Researcher: The target is the Streptococcus daunorubicin resistance ATP-binding protein DrrA: MKTLSFELLPGQSHLVSHYEGLPDMTIDRQGNSLNIEFDSSCYQSADIIKQTLSDFEIRDLKMMDTDIEDIIRRFYRKEL

The starting binder is an antibody Fv: VH: EVQLQQSGAELVKAGASVKLSCPASGLDFELQDAHWVKQRPEQGLEWIGRINPLFGSTKFDPKFQGKATITADTSSNTAYLQLSSLTSEDTAVYYCARAERFILKYWGQGTTLTVSS VL: DIQMTQSSSSFSVSLGDRVTITCKATEDIYDVLAWYQQKPGSAPRLLISGASNLETGVPSRFSGSGSGKDYTLSITSLQTEDVATYYCQQHKKDPLTFGGGTKLEIK

In silico complex, binder last:
Amino acid sequence: MKTLSFELLPGQSHLVSHYEGLPDMTIDRQGNSLNIEFDSSCYQSADIIKQTLSDFEIRDLKMMDTDIEDIIRRFYRKEL
Amino acid sequence: EVQLQQSGAELVKAGASVKLSCPASGLDFELQDAHWVKQRPEQGLEWIGRINPLFGSTKFDPKFQGKATITADTSSNTAYLQLSSLTSEDTAVYYCARAERFILKYWGQGTTLTVSS
Amino acid sequence: DIQMTQSSSSFSVSLGDRVTITCKATEDIYDVLAWYQQKPGSAPRLLISGASNLETGVPSRFSGSGSGKDYTLSITSLQTEDVATYYCQQHKKDPLTFGGGTKLEIK
């Protein structure tokens, strides 16, 4: 699972509806923060980025790989 | 230049199905949702539904659930509307439109469908 | 569903008039509203997006305003080519919905 986080420029209230109902994808929008969690075996992050940049003006974006983050946490907890 | 060249007028018997086409040029087909809008004589505009060609997701007005199917073919840059179990209430002009930032900016010329008994 | 109401189905107008067309939503739509012009035998044409943003190529005599539930399309100095039916549309929520239309007719 990966998460794309977009910081939208203010004043954009329109829909993010073309992602709704897609399997293995979760959308969370709170104000100007748009977060899309998706199964990277089903979706390409590049496609989600292209579509979102076409729909919104953004200030910033970042991507988090949940599996890598879990591996790093397990590593630091186990041994030192 | 964006152009939406809808298929020609159709005369179809009640109970049959029809598939209308909307080939587009001059836009990035994958990134712009394709919408279908119905307009009966003496009535306004009714939104039928849309498809996102990149992800294949669809959304419909509940009134058209089970009546309408929307598909897209990215290789031919074409959106389709299929209407099933046609009745006289389906006699209308059907417009395709392509959205830019969720706004229906580019419109086809419309396809007239006449359903005969 | 969000219903869009245009209170007048038609106006009788004269060339040069200032015309105001209103549109009301059943709930707040936060300026997520477009206006379209449609002439007989033709597809709708986008005039205004975001309640007030004039589309490229649309004459400056057209303007949009409003907020919340209440929106207005204004035409100053009406021209012959402005005789048409005008529709508002919200795209804040699915299903997308149009107003019933307001037809301008020359007196």

Where does it sit?

Modeller: Its heavy-chain loops cover target residues around His18 and from Tyr43 to Glu57, while its light chain lies near His14. Every structure and effect on binding here is computed from a prediction of the interface, not measured. Numbering is sequential along each chain; binder residues are marked heavy or light, and the rest are the target's. Each mutant is compared with the parent, the best design so far.

Researcher: Heavy Asp33 touches His18, and heavy Phe102 lies against His14, Leu15 and His18. What happens to binding with heavy Asp33Asn + heavy Phe102Asn?

Modeller: It is predicted to weaken. Heavy Asn102 hydrogen-bonds to His18 and the Val16 backbone, but polar links to Ser17, Glu20 and the His18 backbone disappear elsewhere. A small amide may be a poor substitute for the ring.

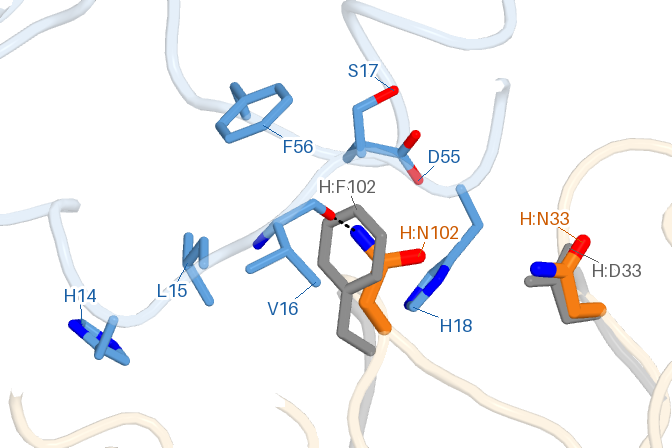
Heavy Phe102Asn + heavy Asp33Asn near Leu15 and His18, with old side chains gray, new ones orange and target residues blue. Throughout, dashed lines are the polar contacts of just the one model drawn; the text goes by what most predictions agree on, which may be fewer bonds.

Researcher: Heavy Leu31 rests on Lys50 and Gln51, and light Asp94 sits near the similarly charged Glu20. Does heavy Leu31Pro + light Asp94Thr make the binder stickier?

Modeller: No, far less sticky in the prediction, with no reliable placement on the target. Proline may distort its loop, outweighing any relief of repulsion.

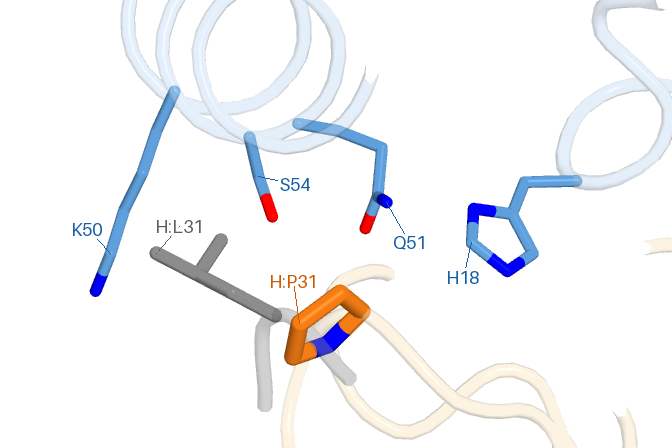
Heavy Leu31Pro beside Lys50, Gln51 and Ser54.

Researcher: Light His91 grazes His14 and Leu15, and light Lys92 grazes Ser13 and Leu15. Does light His91Tyr + light Lys92Leu retain, exceed or fall short of the parent's binding?

Modeller: It is predicted to exceed it, and becomes the parent. Light Tyr91 settles against Leu15 and light Leu92 against His14, with backbone hydrogen bonds to His18 and Ser17 respectively. Closer packing probably helps, as may light Asp94 no longer lying near Glu20.

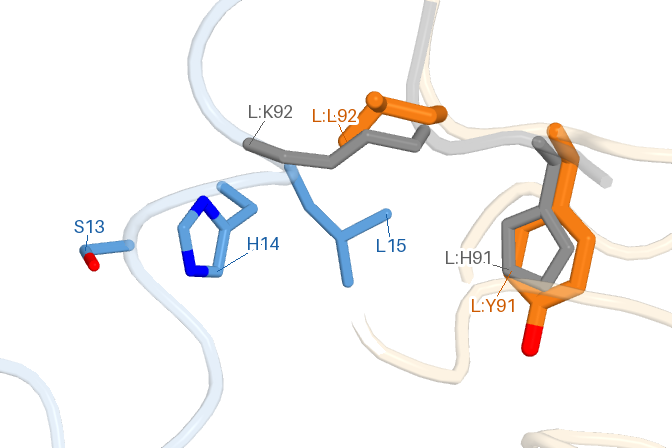
Light His91Tyr + light Lys92Leu beside Ser13, His14 and Leu15.

Researcher: Heavy Arg50 now hydrogen-bonds to the His18 backbone, and heavy Ser57 brushes Leu22. How does heavy Arg50Phe + heavy Ser57Thr affect the favorability of binding?

Modeller: Computed favorability drops sharply. No dependable structure emerges to explain why, though phenylalanine cannot supply arginine's hydrogen bond.

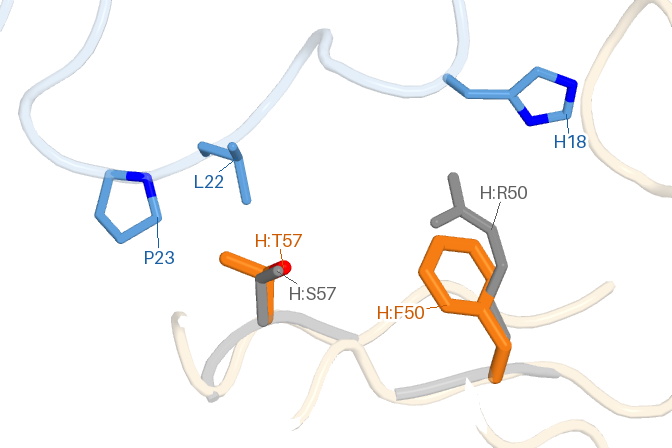
Heavy Arg50Phe + heavy Ser57Thr laid onto the parent's pose, near His18, Leu22 and Pro23.

Researcher: Light Asp94 and light Leu96 only skim His18. Would light Asp94Gly + light Leu96Ile be an upgrade?

Modeller: No, a large predicted downgrade, with the binding geometry uncertain. Such faint contacts don't explain it; perhaps glycine loosens the loop.

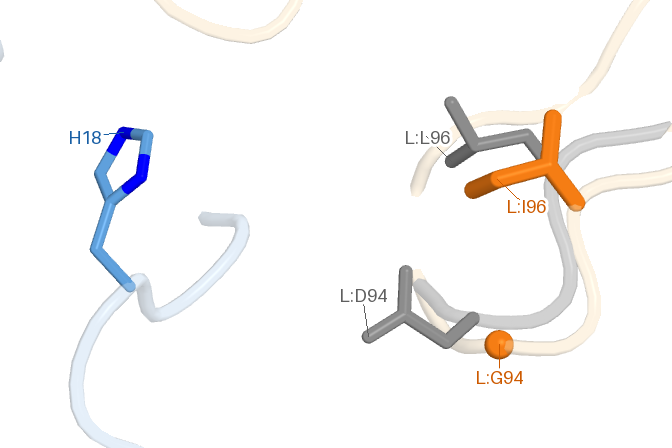
Light Asp94Gly + light Leu96Ile near His18.

Researcher: Heavy Arg101 lies against Asp55 and forms a salt bridge with Glu57, while light Tyr30 touches His14. What happens with heavy Arg101Asn + light Tyr30Gln?

Modeller: Predicted binding gets much weaker. Heavy Asn101 hydrogen-bonds to the Asp55 backbone, and light Gln30 moves to Ser13. Losing a positive charge beside two acidic residues is a plausible cost, though the lost tyrosine may matter too.

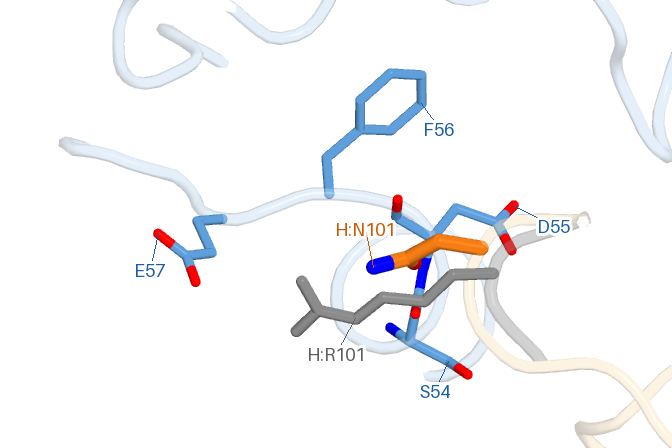
Heavy Arg101Asn beside Asp55 and Glu57.

Researcher: Heavy Gln32 and heavy Gly56 make no lasting contact, light Leu92 meets His14 and Ser17, and light Leu96 skims His18. Is heavy Gln32His + heavy Gly56Arg + light Leu92Val + light Leu96Tyr stickier?

Modeller: Yes, stickier as modelled, and all four edits carry forward. Light Tyr96 presses against His18, light Val92 keeps the backbone bond to Ser17, and neither edited heavy residue engages the target. Elsewhere, light Asp94 hydrogen-bonds to His18 and heavy Glu30 pairs with Lys50. Enclosing His18 more fully may explain the gain, but no edit is isolated.

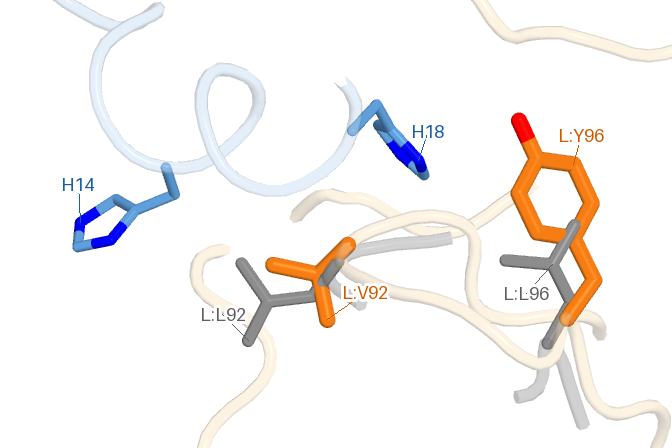
Light Leu92Val + light Leu96Tyr near His14 and His18.

Researcher: Heavy Leu54 touches Asp47 and Gln51, and heavy Phe102 now nestles among Leu15, His18, Tyr19, Asp55 and Phe56. Does heavy Leu54Glu + heavy Phe102Tyr retain, exceed or fall short of the parent's binding?

Modeller: It falls far short in the prediction, without a trustworthy pose. Glutamate may repel Asp47, and the added hydroxyl may not fit the pocket.

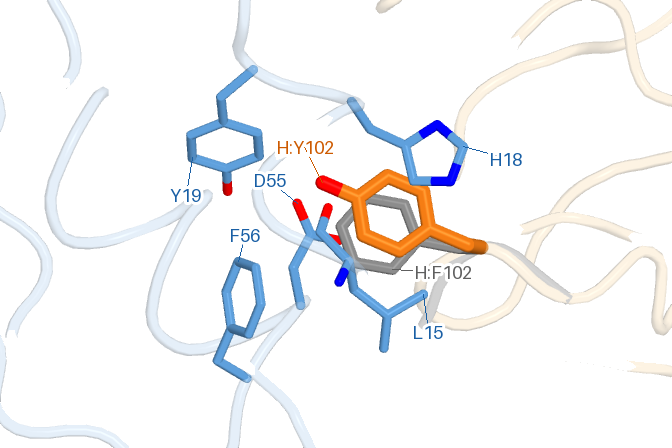
Heavy Phe102Tyr laid onto the parent's pose, among Leu15, His18, Tyr19, Asp55 and Phe56.

Researcher: Heavy Glu30 pairs with Lys50, heavy Ala34 has no regular contact, light Tyr30 touches His14, and light Tyr91 meets Leu15 and His18. How does favorability respond to heavy Glu30Phe + heavy Ala34Leu + light Tyr30Ser + light Tyr91His?

Modeller: It is computed to go down. Heavy Phe30 trades the salt bridge for contact with Asp47, heavy Leu34 stays off the target, and light Ser30 still reaches His14. Light His91 keeps the backbone bond to His18 but loses Leu15. Either lost interaction could contribute.

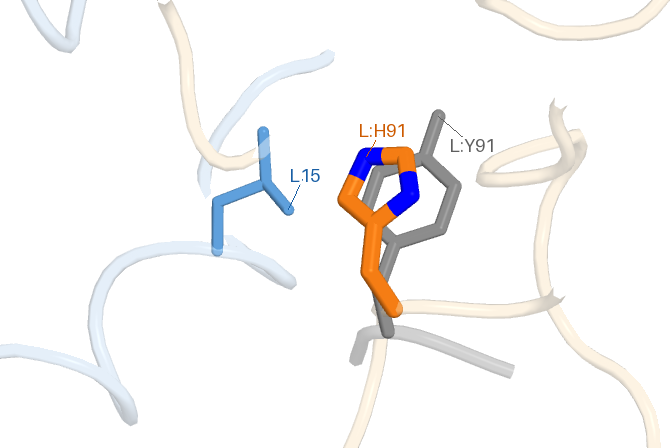
Light Tyr91His beside Leu15.

Researcher: With heavy Leu54 against Asp47 and Gln51, and heavy Phe102 in its pocket, would heavy Leu54Thr + heavy Phe102His be an upgrade?

Modeller: No, a steep downgrade is expected. Heavy Thr54 keeps both neighbors, but heavy His102 loses Tyr19 and Phe56, and the Lys50 salt bridge goes too. The pocket seems to prefer a larger, less polar ring than histidine's.

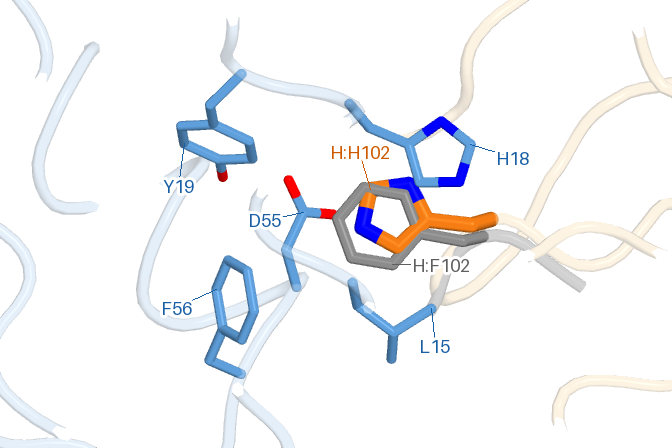
Heavy Phe102His among Leu15, His18, Tyr19, Asp55 and Phe56.

Researcher: Heavy Phe55 contacts Leu22, Tyr43, Ile48 and Gln51, and heavy Arg101 meets Asp55 and Glu57. What happens with heavy Phe55Ile + heavy Arg101Leu?

Modeller: Modelled binding weakens greatly. Heavy Ile55 picks up Asp47 but loses Leu22 and Gln51, while heavy Leu101 rests on Asp55 and Phe56 with no salt bridge. Both the shorter reach and the missing charge may hurt.

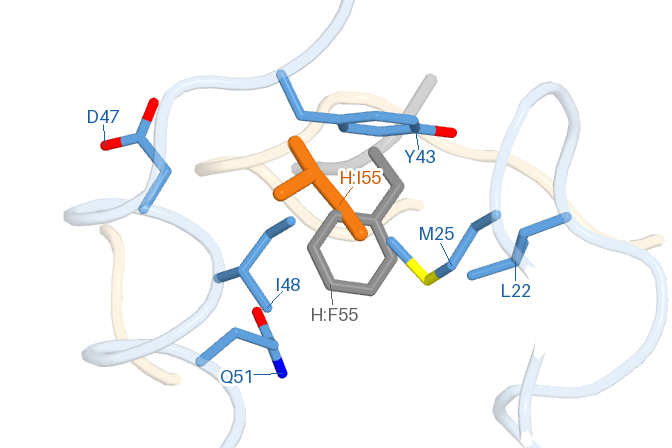
Heavy Phe55Ile near Leu22, Tyr43, Ile48 and Gln51.

Researcher: Again starting from heavy Arg101 at Asp55 and Glu57 and light Tyr30 at His14, is heavy Arg101Tyr + light Tyr30Asn stickier?

Modeller: No, it is predicted to be much less sticky. Heavy Tyr101 covers Asp55, Phe56 and Glu57, and light Asn30 still touches His14. Packing alone apparently cannot replace the charge, although the light edit again clouds the comparison.

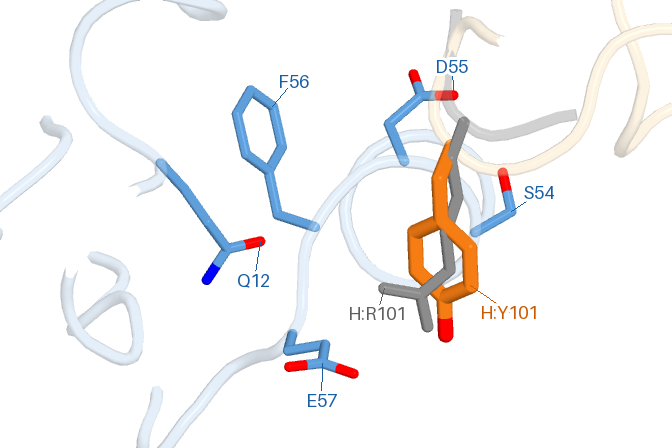
Heavy Arg101Tyr beside Asp55, Phe56 and Glu57.

Researcher: Heavy Leu31 touches Lys50 and Ser54, heavy Leu54 touches Asp47 and Gln51, heavy Phe102 fills its pocket, and light Val32 grazes Leu15. Does heavy Leu31Gln + heavy Leu54Arg + heavy Phe102Val + light Val32Met match, beat or trail the parent?

Modeller: Its predicted binding trails far behind, and its placement is unresolved. Giving up several hydrophobic contacts at once is a likely cause, with valine perhaps too small for the pocket.

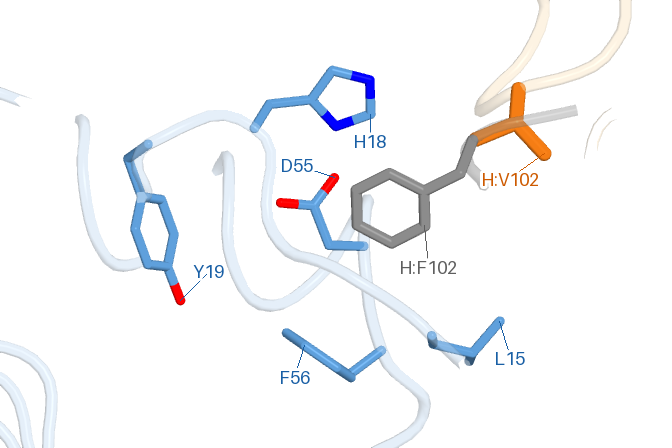
Heavy Phe102Val among Leu15, His18, Tyr19, Asp55 and Phe56.

Researcher: Heavy Phe55 spans Leu22, Tyr43, Ile48 and Gln51, and light Tyr30 rests on His14. How is favorability affected by heavy Phe55Ile + light Tyr30Arg?

Modeller: It falls steeply in the prediction. The binder shifts: heavy Ile55 meets Tyr19 and Gln51, light Arg30 touches Leu15 and hydrogen-bonds to the Ser13 backbone, and heavy Phe102 loses Leu15. One or both replaced rings may help hold the binder in position.

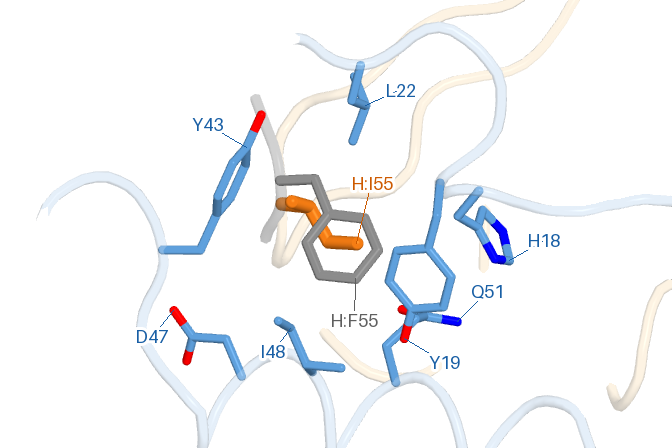
Heavy Phe55Ile near Tyr19, Leu22, Tyr43 and Gln51.

Researcher: Heavy Asp33 now has no persistent contact, and light Val32 grazes Leu15. Would heavy Asp33Trp + light Val32Ile be an upgrade?

Modeller: Yes, a predicted upgrade, and both edits stay. Heavy Trp33 lies against His18, Tyr19 and Asp55 and hydrogen-bonds to Asp55, while light Ile32 makes fuller contact with Leu15. Filling these spaces seems to outweigh losing the Lys50 salt bridge and heavy Arg50's bond to His18.

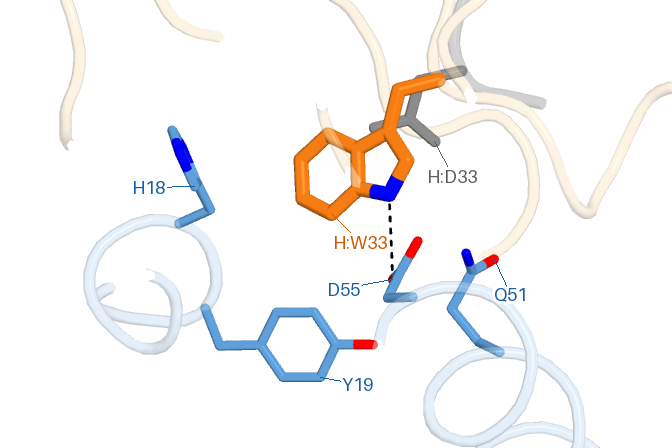
Heavy Asp33Trp among His18, Tyr19, Gln51 and Asp55.

Researcher: Which design is best overall?

Modeller: That one, with far better predicted binding than the start. It carries heavy Gln32His + Asp33Trp + Gly56Arg and light Val32Ile + His91Tyr + Lys92Val + Leu96Tyr: VH: EVQLQQSGAELVKAGASVKLSCPASGLDFELHWAHWVKQRPEQGLEWIGRINPLFRSTKFDPKFQGKATITADTSSNTAYLQLSSLTSEDTAVYYCARAERFILKYWGQGTTLTVSS VL: DIQMTQSSSSFSVSLGDRVTITCKATEDIYDILAWYQQKPGSAPRLLISGASNLETGVPSRFSGSGSGKDYTLSITSLQTEDVATYYCQQYVKDPYTFGGGTKLEIK

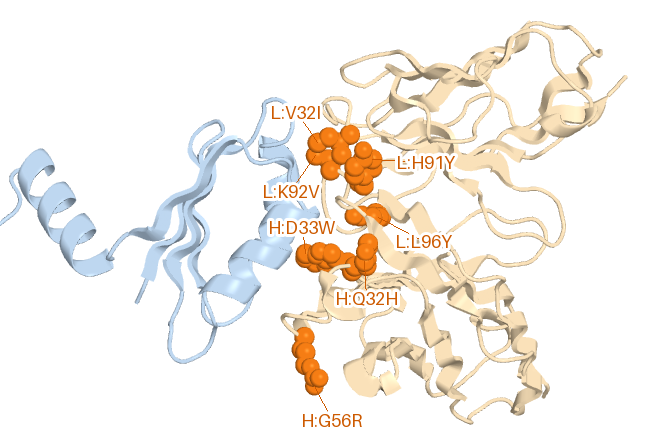
The whole final complex, with the target pale blue, the binder pale orange and side chains that differ from the start as orange spheres.

Researcher: What does this target want from a binder?

Modeller: The predictions favor aromatic rings around Leu15, His18 and Tyr19: a nonpolar one at heavy Phe102, one that also donates a hydrogen bond to Asp55 at heavy Trp33, and light Tyr91 and light Tyr96 alongside. Light Ile32 and light Tyr30 extend the packing over Leu15 and His14. Across the site, they favor heavy Phe55 against Leu22, Met25 and Tyr43, with hydrophobic heavy Leu31 and heavy Leu54 along the neighboring helix.

Hydrogen bonds from heavy Asn52 to Gln51 and light Asp94 to His18 complete the interface. Heavy Arg101 appears to suit the acidic edge, although the final model shows it only packing against Glu57.

Because the edits came in groups, each position's preference is an inference. On that basis, the predictions argue against shrinking either heavy phenylalanine, making heavy position 102 polar, removing the charge at heavy 101, or putting proline at heavy 31 or glycine at light 94.